Target, an HTH hxlR-type domain-containing protein from the Terrabacteria group: MVIIYILSEGTLRFSEIRRRLPHITEANLTKDLRMLERYGVIHREVYPAVPPKVEYSLTEMGKDVLPILNSINNWAKNRGCCKSRIRIATSSTS

Starting antibody Fv: VH: EVQLVESGGGLVQPGRSLKLSCLASGSTFSVYPMKWIRQAPGKGLEWVASITIFDDETYYADTVKGRFTISRDNARNTLYLQMTSLRSEDTALYYCAAVNIRLKYPTLGFWGPGTVVTVSS VL: EIVLTQSPTTMAASPGEKVTLNCLASSSVSRITWYQQKSGASPKLWIYGTSNLASGVPNRFSGSGSGTSYSLAISSMEAEDVATYYCLHYSASLPLTFGAGTKLELK

The site combines helical target residues, including Y5, S8, E9, E16, R20, K63, D64 and N70, with the G10–R13 loop and strand residues K53 and E55. Numbering is sequential along each chain, not an antibody scheme. All structures and effects on binding here are a model's predictions, presumably reasonable guesses but never measured.

Q: What does heavy-chain I53S + light-chain S30D do to the starting design?

A: Predicted affinity increases, and this mutant becomes the current lead. In CDR-L1, D30 trades a hydrogen bond to target E55 for salt bridges with R13 and K53, though acidic E16 and E55 lie close. In CDR-H2, S53 only grazes target Y5, where isoleucine packed. The salt bridges may help, but the two mutations are not tested separately here.

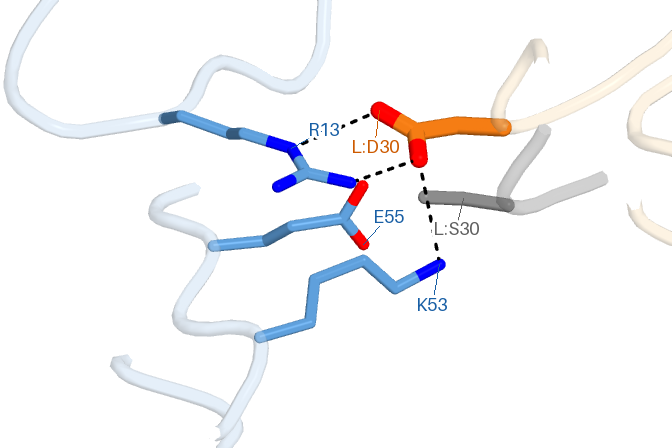
Light-chain S30D beside target R13, K53 and E55, with the old side chain gray, the new one orange and target residues blue. Here and below, any dashes link polar atoms that lie close in one sampled model; the text follows the consensus of the predictions, so the two can differ.

Q: How does light-chain A92S fare?

A: It is predicted to be harmless but no help, so the current lead stays. This CDR-L3 residue keeps its contact with target E9 and loses L12, apparently a tolerable change.

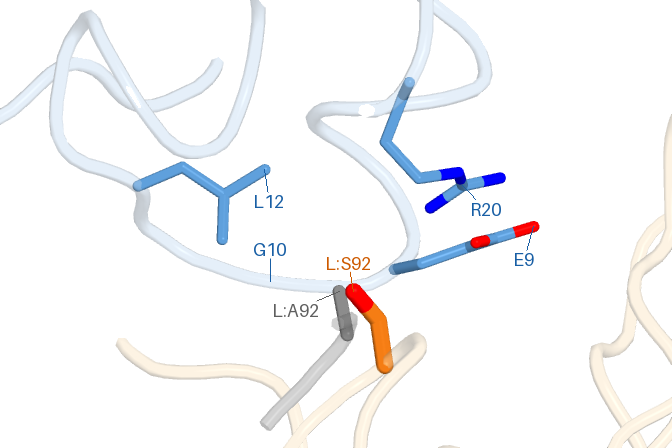
Light-chain A92S with target E9, G10, L12 and R20.

Q: What follows from heavy-chain V31R?

A: The modelled interface deteriorates. Arginine in CDR-H1 rests against target N70 as valine does, but brings a positive charge near K77, which probably repels it. Heavy-chain F54 also loses contact with target N73.

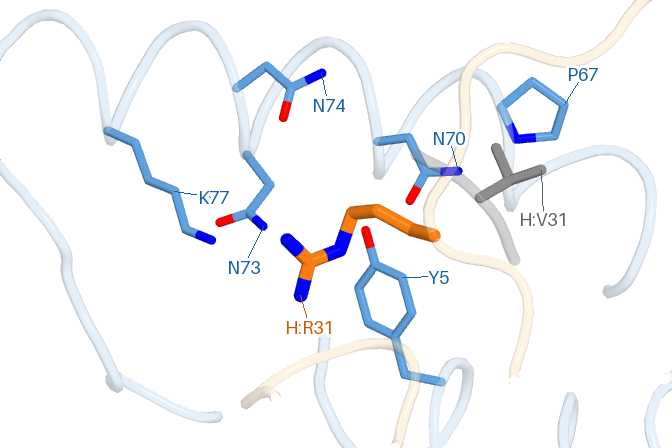
Heavy-chain V31R near target N70, N73 and K77.

Q: What is the effect of light-chain R31Y?

A: The predicted effect is negative. Tyrosine still lies against target T11 and hydrogen-bonds to its backbone, but the salt bridge to E55 is gone. That pairing seems to outweigh arginine's unfavorable closeness to target K53.

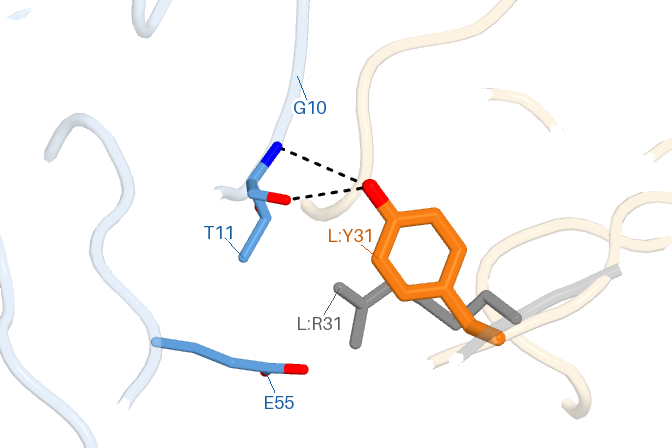
Light-chain R31Y with target G10, T11 and E55.

Q: How does heavy-chain S53L + I101S compare with the current lead?

A: Predicted affinity is about the same, and neither mutation is kept. L53 packs against target Y5, and its backbone hydrogen-bonds to E9. In CDR-H3, S101 retains contact with target S8 and adds a hydrogen bond to its backbone. Heavy-chain F54 loses target N73, so gains and losses may cancel.

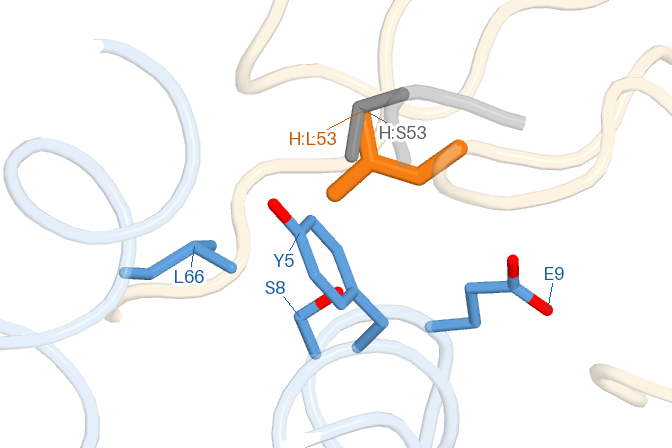
Heavy-chain S53L with target Y5, S8, E9 and L66.

Q: What happens with heavy-chain P106D + light-chain S93P?

A: Predicted affinity decreases sharply, and the model cannot place the binder reliably. In the current lead, P106 sits against target E9 and G10, while S93 merely brushes E16 and R19. An aspartate beside E9 could be repelled, and exchanging prolines could reshape either loop, but the cause is unresolved.

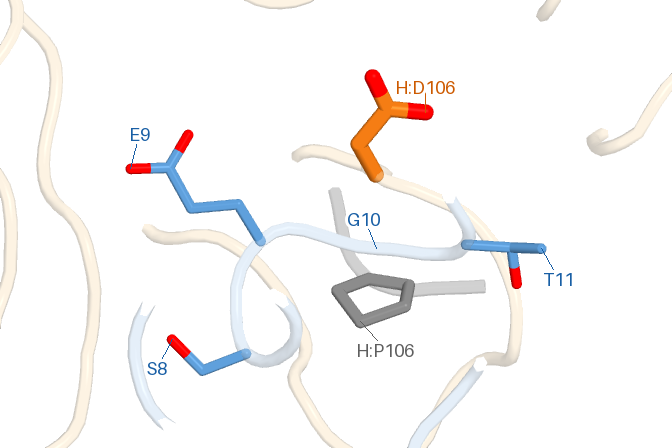
Heavy-chain P106D with target S8, E9, G10 and T11.

Q: What about heavy-chain I101Y?

A: The modelled interface improves greatly, making this the current lead. Isoleucine packs only against target S8, whereas tyrosine also reaches K63 and L66. Its broad ring probably covers nonpolar surface on the leucine and the lysine's stem that smaller residues leave exposed.

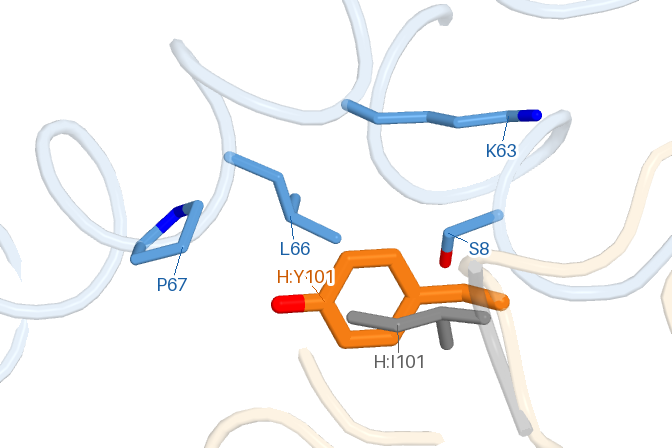
Heavy-chain I101Y with target S8, K63, L66 and P67.

Q: What does the reversion heavy-chain S53I do?

A: It is predicted to be harmful. Isoleucine touches target L66 as well as Y5, which serine now contacts too. However, heavy-chain S30 loses its hydrogen bond to target N74, and heavy-chain V31 loses L66. The branched side chain may displace CDR-H1 in this background.

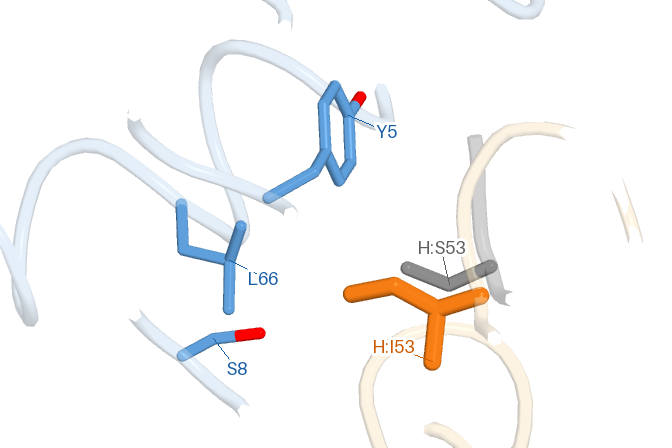
Heavy-chain S53I with target Y5, S8 and L66.

Q: How does heavy-chain D56H + light-chain A92Y turn out?

A: Predicted affinity decreases. Position 56 in CDR-H2 has no stable target contact either way. Y92 gives up alanine's contact with target E9 for L12, E16 and R20, while heavy-chain S30 loses target N74 and heavy-chain P106 loses S8. The ring may shift the binder, though its role is not isolated.

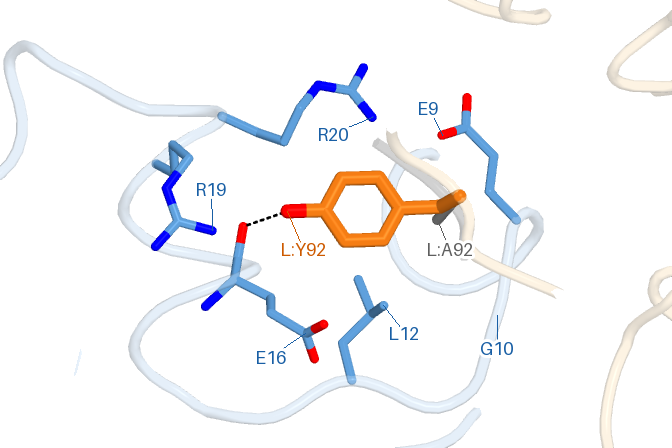
Light-chain A92Y with target E9, L12, E16 and R20.

Q: What comes of heavy-chain S30P + light-chain D30G?

A: The predicted effect is strongly negative. Proline touches target N70 but cannot make serine's hydrogen bonds to N70 and N74. Glycine forfeits the salt bridges to target R13 and K53. Either loss could be responsible.

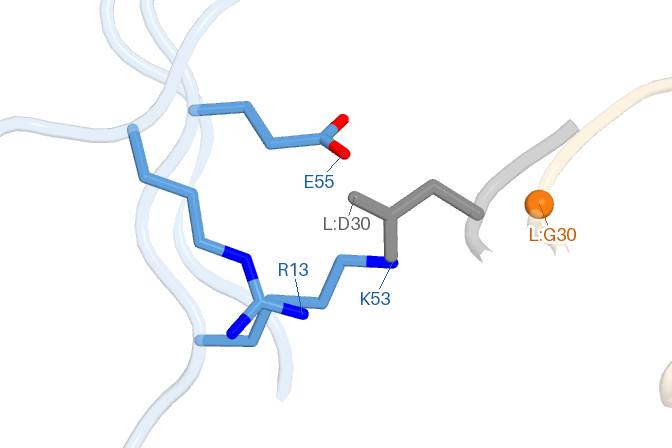
Light-chain D30G with target R13, K53 and E55.

Q: What does heavy-chain K104R do?

A: Predicted affinity is essentially unchanged, and the current lead stands. Lysine skims target T11 and K63, whereas the arginine's backbone hydrogen-bonds to T11. Neighboring Y105 gains a hydrogen bond to target Y47, yet these additions bring no clear benefit.

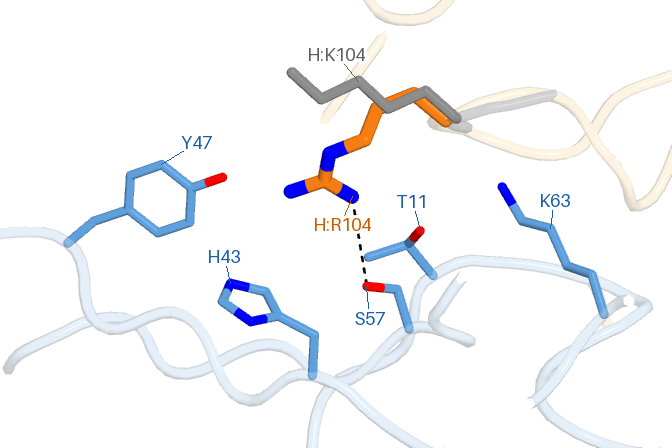
Heavy-chain K104R near target T11, Y47 and K63.

Q: How does heavy-chain R102D + light-chain L94Q fare?

A: The modelled interface deteriorates severely. Arginine in CDR-H3 forms a salt bridge with target D64 and packs against K63; aspartate loses both and sits near acidic E60. Heavy-chain Y101 also loses target K63. Neither residue at light-chain 94 holds a target contact, so the charge reversal is the likelier cause.

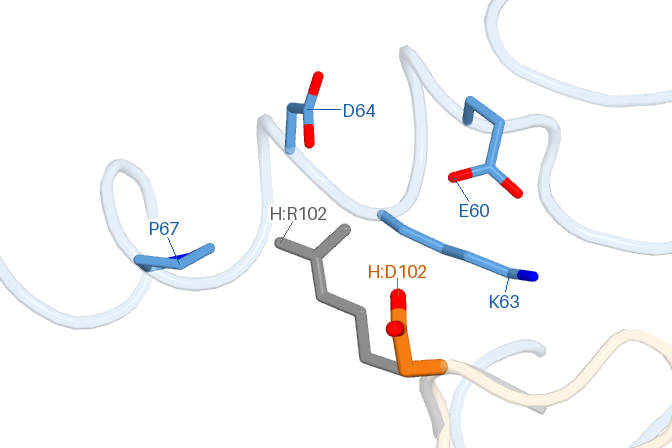
Heavy-chain R102D with target E60, K63 and D64.

Q: What results from heavy-chain Y59W + V99I?

A: The pair is predicted to be helpful and joins the current lead. In CDR-H3, I99 packs against target E9, which valine hardly reaches. In CDR-H2, W59 gives up tyrosine's hydrogen bond to target R20. Light-chain R31 and S91 gain hydrogen bonds to the target T11 backbone and E16, respectively. A snugger fit is plausible, but neither mutation can be credited alone.

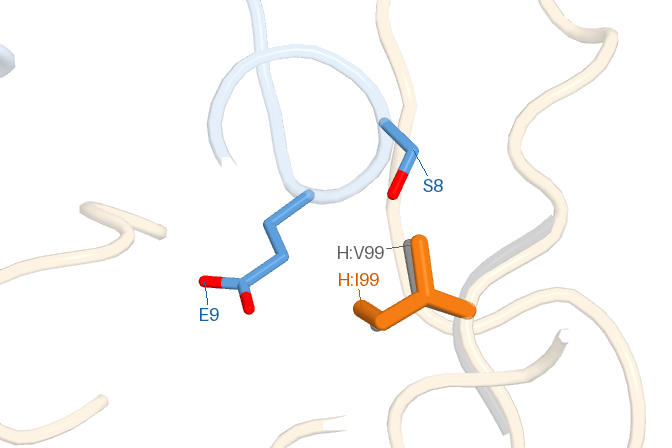
Heavy-chain V99I with target S8 and E9.

Q: What happens with heavy-chain S30H + R102E?

A: Predicted affinity decreases steeply. Histidine loses serine's hydrogen bonds to target N70 and N74. Glutamate loses the salt bridges to target E60 and D64 and places its negative charge near E60. Both acidic replacements at 102 thus accompany large losses, suggesting repulsion, though each comes with another mutation.

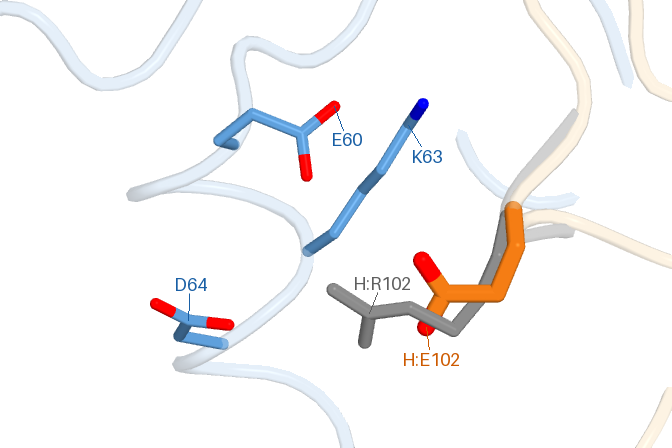
Heavy-chain R102E with target E60, K63 and D64.

Q: What is the effect of heavy-chain S53L + light-chain A92K?

A: It is predicted to be very harmful. L53 adds target L66 to its Y5 contact, while K92 exchanges packing on target L12 for a backbone hydrogen bond to R19. Heavy-chain F54 loses target M1 and V2, and light-chain S91 loses target E16. L53 appears in an earlier neutral mutant, which casts suspicion on lysine, but the background differs.

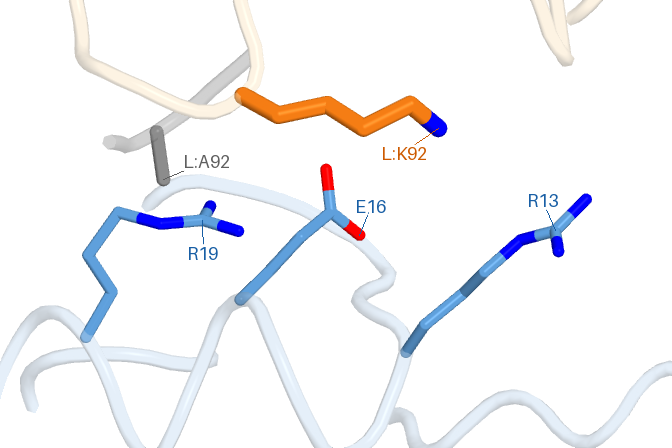
Light-chain A92K near target R13, E16 and R19, with the old binder overlaid on the new pose.

The best design carries heavy-chain I53S + Y59W + V99I + I101Y and light-chain S30D. Its interface is modelled with confidence, and its predicted affinity is far above that of the start.

Final design: VH: EVQLVESGGGLVQPGRSLKLSCLASGSTFSVYPMKWIRQAPGKGLEWVASITSFDDETWYADTVKGRFTISRDNARNTLYLQMTSLRSEDTALYYCAAINYRLKYPTLGFWGPGTVVTVSS VL: EIVLTQSPTTMAASPGEKVTLNCLASSSVDRITWYQQKSGASPKLWIYGTSNLASGVPNRFSGSGSGTSYSLAISSMEAEDVATYYCLHYSASLPLTFGAGTKLELK

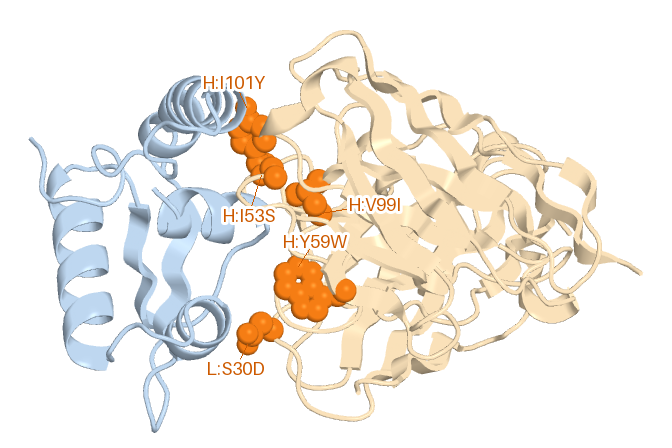
The final complex, with the target pale blue, the binder pale orange and the changed side chains as orange spheres.

For this target, the predictions most clearly favor an aromatic ring at heavy-chain 101, against target S8, K63 and L66. They also favor matched charges: heavy-chain R102 facing target E60 and D64, light-chain D30 facing R13 and K53, and light-chain R31 facing E55. Heavy-chain P33, I99 and P106 and light-chain Y90 pack around target E9, while heavy-chain F54 covers target M1, V2 and Y5. Small residues appear best at heavy-chain 30, where serine hydrogen-bonds to target N70 and N74, at heavy-chain 53 and at light-chain 92.

The predictions disfavor arginine at heavy-chain 31 and tyrosine at light-chain 31. On evidence from paired mutations only, they also disfavor acids at heavy-chain 102 or 106 and bulky residues at light-chain 92.